Designing a nanobody against a YbbR-like domain

The target, from a YbbR-like domain-containing protein of Candidatus Firestonebacteria: MPQKRIESEKIKQILKDAFTKNLRYKIIALIIAIAAWAYVSIDENITVKLDVPFKLDYSNDTGLVAIGDIPKDITVTLWGPVDSVRALGPSQVKATLEIGTPVKGDMKFEITPRNVYVPADNVKVLKVDPSKIKLNFQKYNEKK

The starting nanobody: EVQLVESGGGLVQAGGSLRLSCVASGITVSSNIMAWYRQPPGNERDWVATIIGDATIYADSVKGRFTVSRDNAKNTLYLQMNSLEPEDTATYYCWDQDNGIWGQGTLVTVSS

This is the structural model for those sequences.
Amino acid sequence: MPQKRIESEKIKQILKDAFTKNLRYKIIALIIAIAAWAYVSIDENITVKLDVPFKLDYSNDTGLVAIGDIPKDITVTLWGPVDSVRALGPSQVKATLEIGTPVKGDMKFEITPRNVYVPADNVKVLKVDPSKIKLNFQKYNEKK
Amino acid sequence: EVQLVESGGGLVQAGGSLRLSCVASGITVSSNIMAWYRQPPGNERDWVATIIGDATIYADSVKGRFTVSRDNAKNTLYLQMNSLEPEDTATYYCWDQDNGIWGQGTLVTVSS
Repeated sequence: MPQKRIESEKIKQILKDAFTKNLRYKIIALIIAIAAWAYVSIDENITVKLDVPFKLDYSNDTGLVAIGDIPKDITVTLWGPVDSVRALGPSQVKATLEIGTPVKGDMKFEITPRNVYVPADNVKVLKVDPSKIKLNFQKYNEKK
Repeated sequence: EVQLVESGGGLVQAGGSLRLSCVASGITVSSNIMAWYRQPPGNERDWVATIIGDATIYADSVKGRFTVSRDNAKNTLYLQMNSLEPEDTATYYCWDQDNGIWGQGTLVTVSS
């Protein structure tokens, strides 16, 4: 019966090829699907609104002081990875309007994302609200 | 921790007087630009007065009636309000420009 033994060896080889070929494709597809799923999950970002302190910075050399509509807080819209954004709070995110040397009267200023300090490189400031403020700079006189 | 706490608000009749206090903790306010703001019910926050060093500046509506002062020993800012009118009814807030912080506010009600 050598012919039956030869066919048994052929069947064994066919099963080995089917098993390794089909299983290999199935394993590769599963790995690709897991990698694609993990890639999408890892890249998930959120948008969060945070109320942060607002600070004015200007020179007093001209004898002028800022009067007017001073916002209590600035609402910043942050965008980035969930873990990075959730670690940020009002004590870490600061908004400062640098005016330099003011002039007497009404002046309008724009508050932009550049005025916001965020201590996380992978978090972006999308917008700020309010984005415009009007300040009045008035002269003051020191008393004797 | 930097904190401002206002006090001294209450109910007073028109023509009366009231003195508000703003106690600072965690900072020395003697050299800071400090201000008083007020928010009438249902209205926006309005500027009242500012103190910088020994200099003071007032809104026209309160000039001559209100006086801002400070006591360095008590680390406290004051607003003396005289000749009160019903239009002065508001929540009064203390503001520290140098640190960008506000107090919680104290309500002043002036009855006619």

The site combines strands and loops. Nanobody Ile33 in CDR1 rests on target Val65, CDR2 meets target Tyr140, and CDR3 reaches target Tyr58 and Ile70. In the framework, Tyr37 hydrogen-bonds to the backbone of target Gly68, Trp47 covers target Ile67, and Trp102 lies against target Ile70 and Lys72.

Numbering is sequential along each chain, and residues belong to the nanobody unless marked as the target's. All structures and outcomes here are computed, not measured.

1. Ile52Val and Ile57Leu alter CDR2, where Ile52 rests on target Tyr140 and Ile57 grazes target Val65, Gln138 and Lys139. The modelled interface improves, and this becomes the working design. Both new residues contact target Val65 and Tyr140, Leu57 also meets target Gln138, and framework Arg45 gains a hydrogen bond to the backbone of target Ile70. The reshaped pair probably fits this hydrophobic patch more closely.

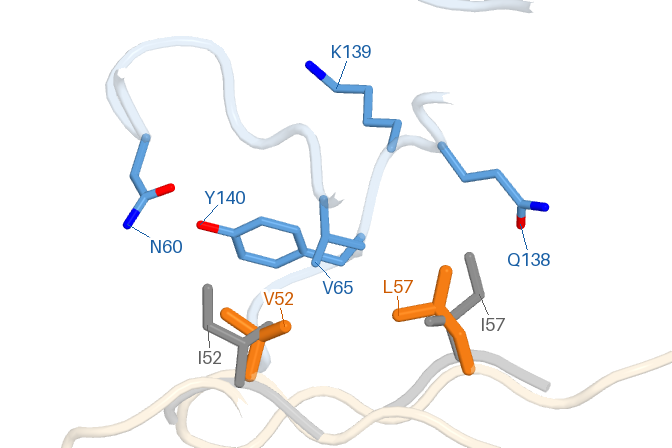
Ile52Val and Ile57Leu near target Val65, Gln138 and Tyr140, with old side chains gray, new ones orange and target residues blue. The close-ups each come from a single predicted structure, whose polar contacts are dashed; the text goes by what most predictions agree on, which may be fewer bonds.

2. Val52Leu replaces a contact with target Val65 and Tyr140, while Gly100Thr alters a CDR3 residue skimming target Phe54 and Lys55. The variant ranks far worse. It has no reliable placement on the target, so crowding by the larger side chains is only a guess.

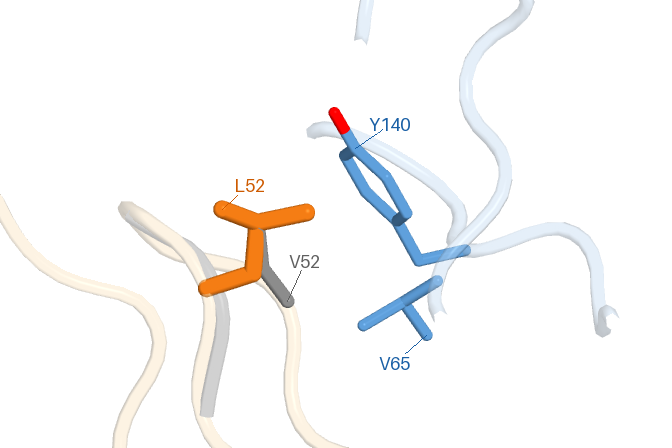
Val52Leu overlaid on the earlier pose, beside target Val65 and Tyr140.

3. Ile33Pro changes the CDR1 contact with target Val65, and Asn99Ser a CDR3 residue brushing target Lys55. By the model, binding is far less likely. No convincing complex emerges; proline may distort the backbone supporting that CDR1 contact.

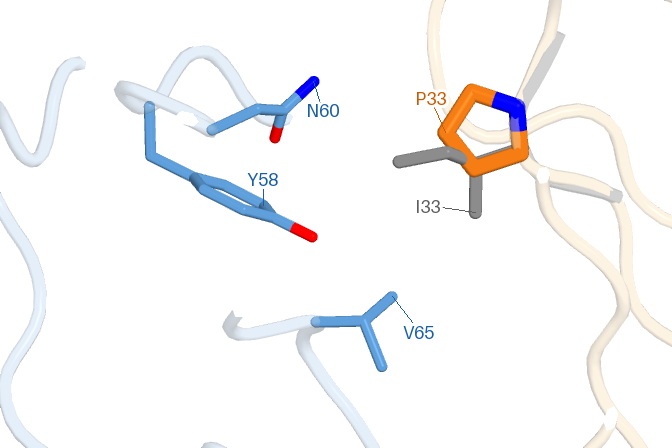
Ile33Pro on the earlier pose, near target Tyr58, Asn60 and Val65.

4. Gln97Phe and Asp98Gln lie in CDR3. Gln97 packs against and hydrogen-bonds to target Tyr58, while the Asp98 backbone bonds to target Lys55. This pair ranks far worse, with no dependable pose. Phenylalanine cannot supply glutamine's hydrogen bond, which may contribute.

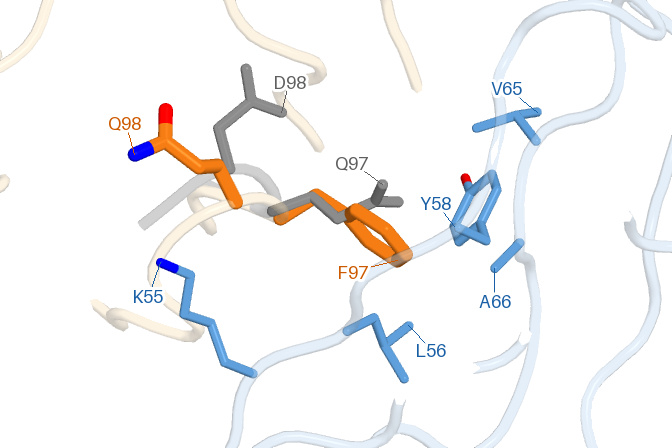
Gln97Phe and Asp98Gln on the earlier pose, near target Lys55 and Tyr58.

5. Gly53Asp alters a CDR2 position without steady contact, and Leu57Ile reverts the residue lying on target Val65, Gln138 and Tyr140. The modelled interface deteriorates. Asp53 finds no partner and Ile57 keeps only target Gln138, although Thr50 now meets target Val65. Leucine, branching farther from the backbone, seems to span the patch better.

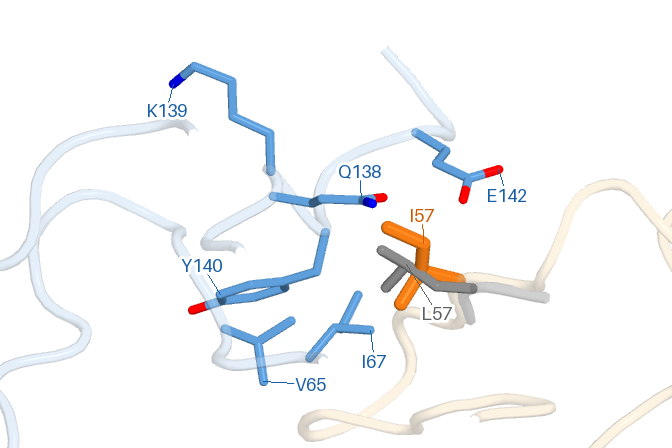
Leu57Ile near target Val65, Gln138 and Tyr140.

6. Val29Phe changes a CDR1 residue with no lasting contact, and Gly100Ala the glycine skimming target Phe54 and Lys55. The variant ranks better, and both changes carry forward. Ala100 packs against target Lys55, while Phe29 stays off the interface. The added methyl may help, or Phe29 may support its loop.

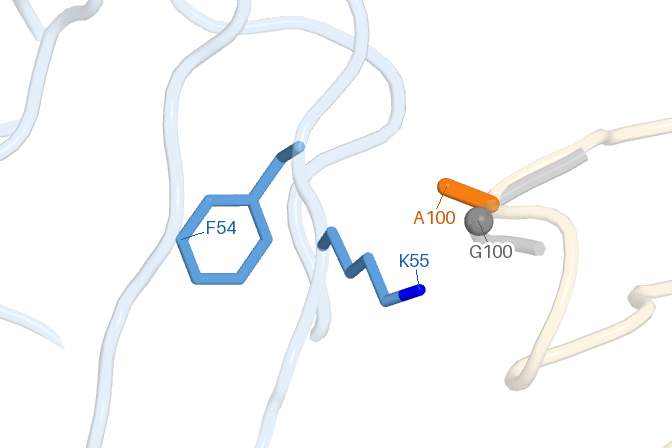
Gly100Ala beside target Phe54 and Lys55.

7. Trp95Met, Asp98Asn and Ala100Gly revise CDR3. Trp95 rests on target Ile70, while the Asp98 backbone and Ala100 engage target Lys55. The model finds this variant more likely to bind, and it becomes the working design. All three new residues touch the target only lightly, Tyr37 and Trp102 stop packing on target Ile70, and Thr50 leaves target Ile67. However, Gln97 gains packing on target Ile70 and a hydrogen bond to the backbone of target Ala66. Removing the bulky ring perhaps lets it settle closer, though no change is isolated.

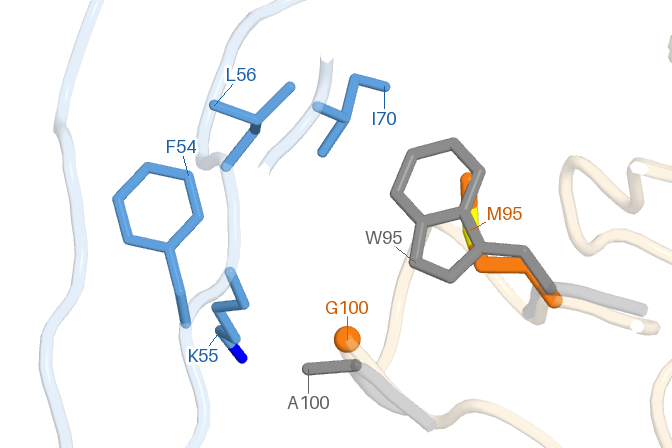
Trp95Met and Ala100Gly near target Phe54, Lys55 and Ile70.

8. Ala55Ser alters a CDR2 contact with target Tyr140 and Asn141, while Asn98Thr and Gly100Gln replace residues grazing target Lys55. The modelled interface deteriorates sharply. Ser55 and Gln100 hydrogen-bond to the target backbone at Asn141 and Leu56, respectively, and Gln100 adds packing. Yet position 55 loses its packing, Thr98 has no steady contact, Val52 leaves target Val65, and Asp46 approaches target Asp69. Lost hydrophobic contact and charge repulsion plausibly outweigh the new bonds.

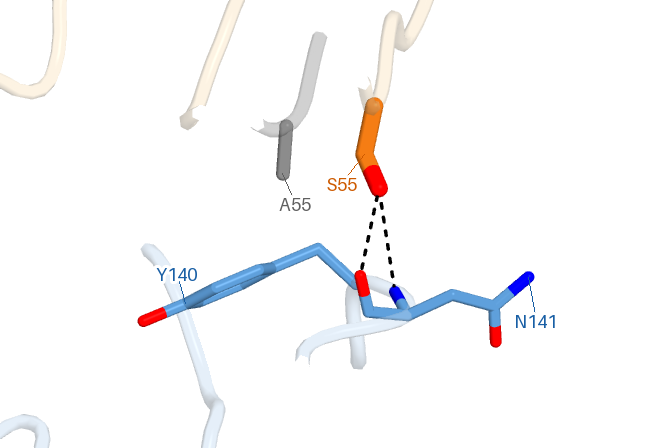
Ala55Ser beside target Tyr140 and Asn141.

9. Ile33Met replaces the side chain on target Val65, and Gly100Asp the glycine near target Phe54 and Lys55. Predicted binding becomes much less likely. No trustworthy pose is found, so a nearby lysine appears to be no guarantee that an acid will help, although methionine could be responsible.

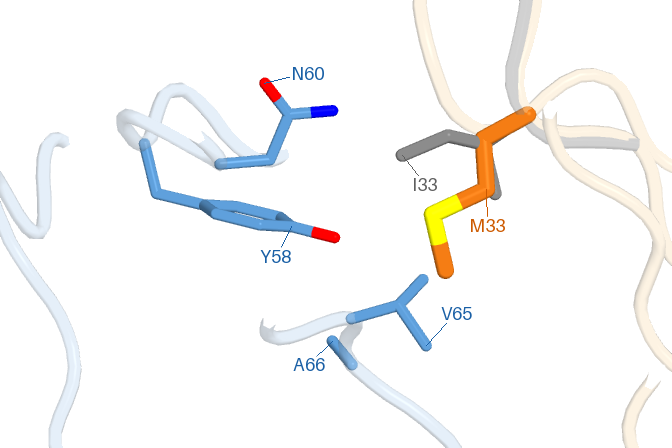
Ile33Met on the earlier pose, near target Tyr58 and Val65.

10. Val52Leu again changes the residue on target Val65 and Tyr140, now with Thr56Arg at a CDR2 position lacking steady contact. The result ranks worse. Leu52 keeps target Tyr140 but loses target Val65, and Arg56 finds no partner. Compact valine seems better shaped to touch both.

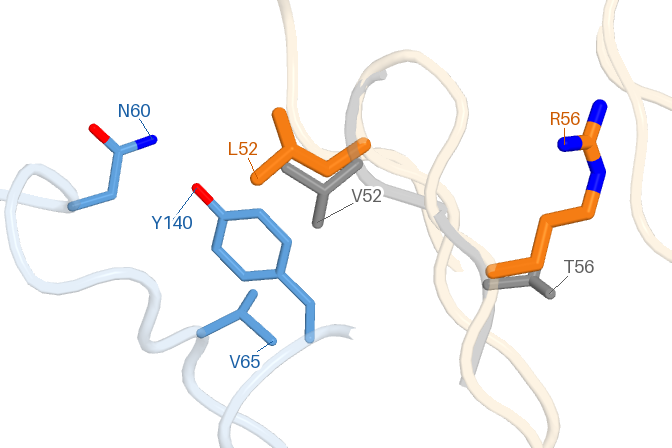
Val52Leu and Thr56Arg with target Val65 and Tyr140.

11. Asn98His, Asn99Gln and Gly100Arg enlarge CDR3 residues that brush target Lys55. The modelled interface deteriorates greatly. The pose shifts, Arg100 lies on target Ile70 and Lys72, and Gln97 loses its packing and its bond to target Ala66. The bulkier loop apparently pulls Gln97 from its seat.

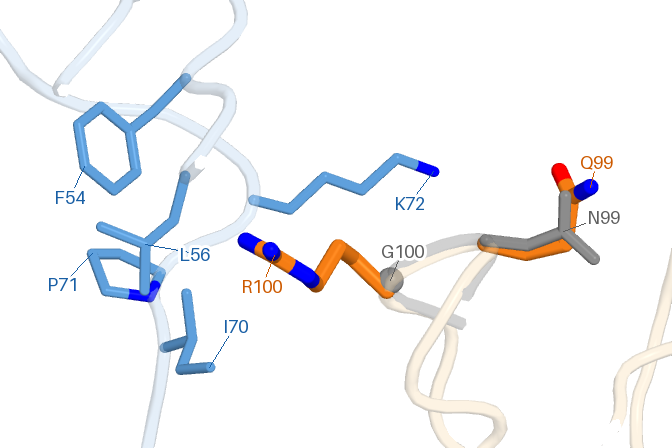
Asn99Gln and Gly100Arg near target Ile70 and Lys72, with the old nanobody overlaid on the new pose.

12. Ile33Asn changes the contact with target Val65, and Gln97Phe the residue engaging target Tyr58, Ala66 and Ile70. This variant is far less likely to bind, by the model. Its placement is uncertain, but both changes look mismatched: a polar group faces a hydrophobic partner, and a nonpolar ring faces hydrogen-bonding ones.

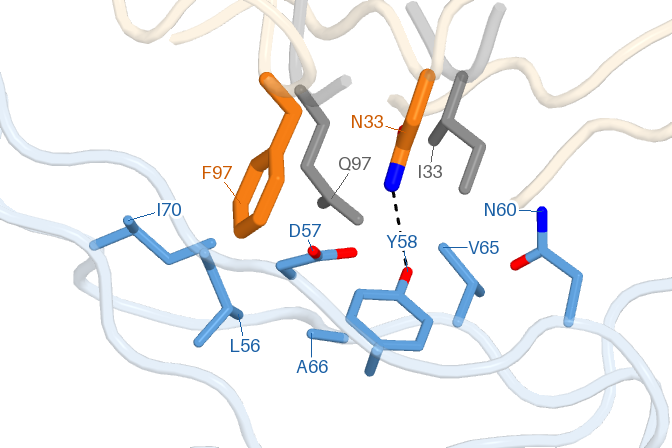
Ile33Asn and Gln97Phe near target Tyr58, Val65, Ala66 and Ile70.

13. Ala55Leu enlarges the residue on target Tyr140 and Asn141, and Gly100Tyr the one skimming target Phe54 and Lys55. Together they rank far worse. Either position may lack room, but there is no credible pose to check.

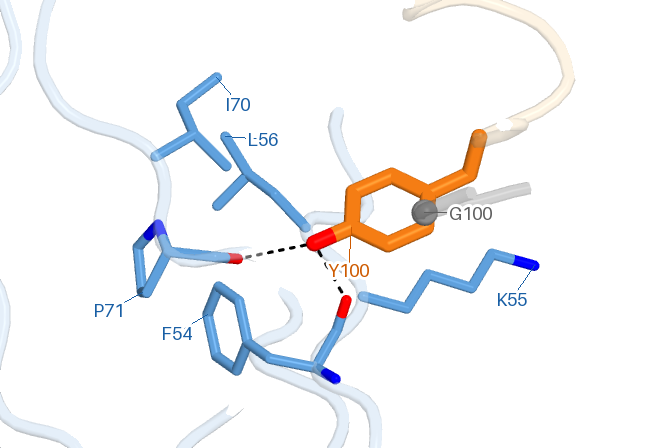
Gly100Tyr near target Phe54, Lys55 and Ile70.

14. Ile33Val shortens the side chain on target Val65, and Gly100Ser adds one near target Phe54 and Lys55. The model rates binding less likely. Val33 keeps its partner, while Ser100 contacts target Lys55 and bonds to the backbone of target Leu56. Met95 replaces Gln97 against target Ile70, possibly a poor exchange, though the contacts give no clear explanation.

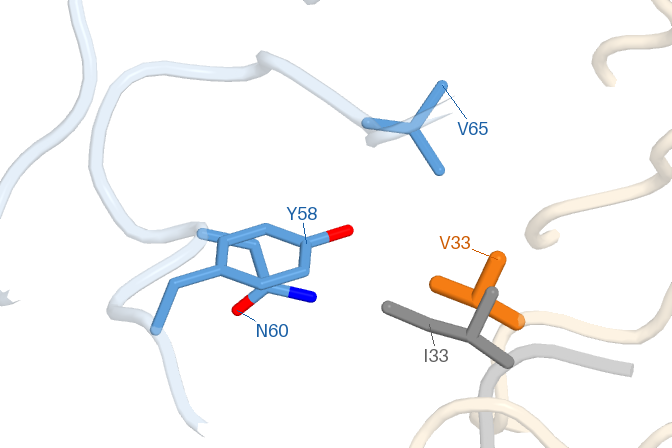
Ile33Val near target Tyr58, Asn60 and Val65.

15. Leu57Gly removes the side chain on target Val65, Gln138 and Tyr140, and Gly100Pro stiffens the loop near target Phe54 and Lys55. The variant ranks much worse and cannot be placed reliably. Lost packing, a restricted backbone or both could explain this.

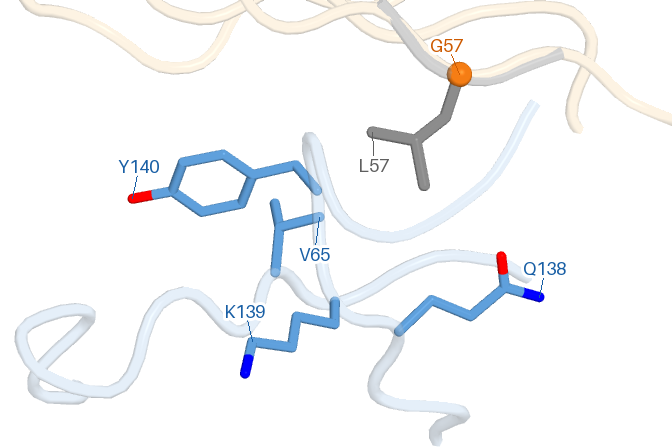
Leu57Gly on the earlier pose, near target Val65, Gln138 and Tyr140.

16. Ile33Trp and Ala55Leu enlarge residues on target Val65 and Tyr140, respectively, while Asn99Gly trims one brushing target Lys55. By the model, binding is much less likely. No settled pose emerges; the added bulk may keep the surfaces apart.

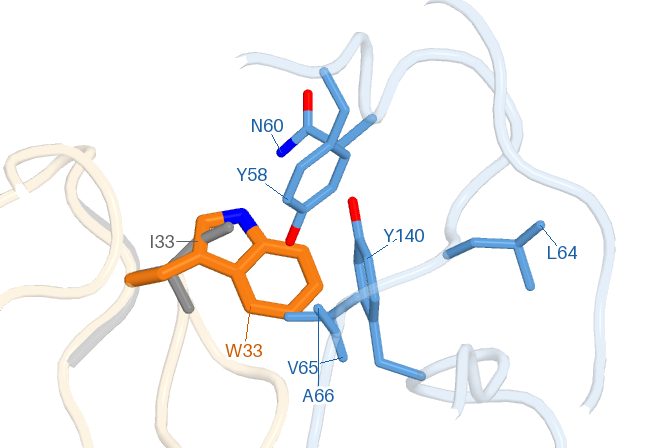
Ile33Trp on the earlier pose, near target Tyr58, Val65 and Tyr140.

The best design is variant 7, carrying Val29Phe, Ile52Val, Ile57Leu, Trp95Met and Asp98Asn. It ranks far better than the start, and its interface is predicted with confidence.

Its sequence: EVQLVESGGGLVQAGGSLRLSCVASGITFSSNIMAWYRQPPGNERDWVATIVGDATLYADSVKGRFTVSRDNAKNTLYLQMNSLEPEDTATYYCMDQNNGIWGQGTLVTVSS

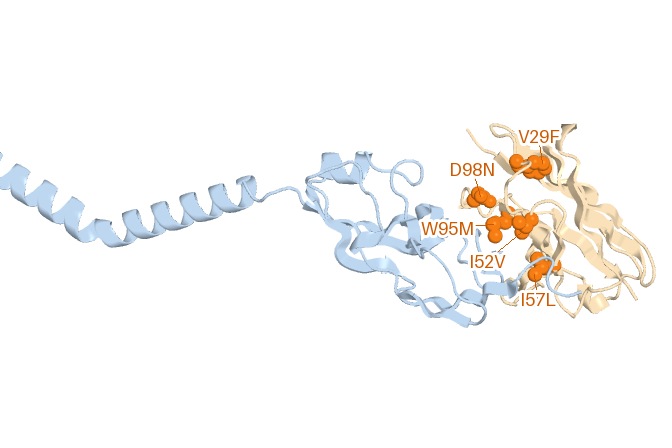
The final complex, with the target pale blue, the nanobody pale orange and side chains differing from the start as orange spheres.

The predictions favor modest aliphatic side chains around target Val65 and Tyr140: isoleucine at 33, valine at 52, alanine at 55 and leucine at 57. At 97 they favor glutamine, which packs while hydrogen-bonding to target Tyr58 and the backbone of target Ala66. The framework completes the interface, with Tyr37 and Arg45 bonding to the target backbone and Trp47 and Trp102 covering target Ile67 and Lys72.

The predictions disfavor replacing Ile33, lengthening Val52, making position 55 polar or bulky, putting phenylalanine at 97, and going beyond glycine or alanine at 100. Because the changes came in groups, each of these preferences is an inference. Throughout, the model appears to value a new hydrogen bond only when the central packing survives.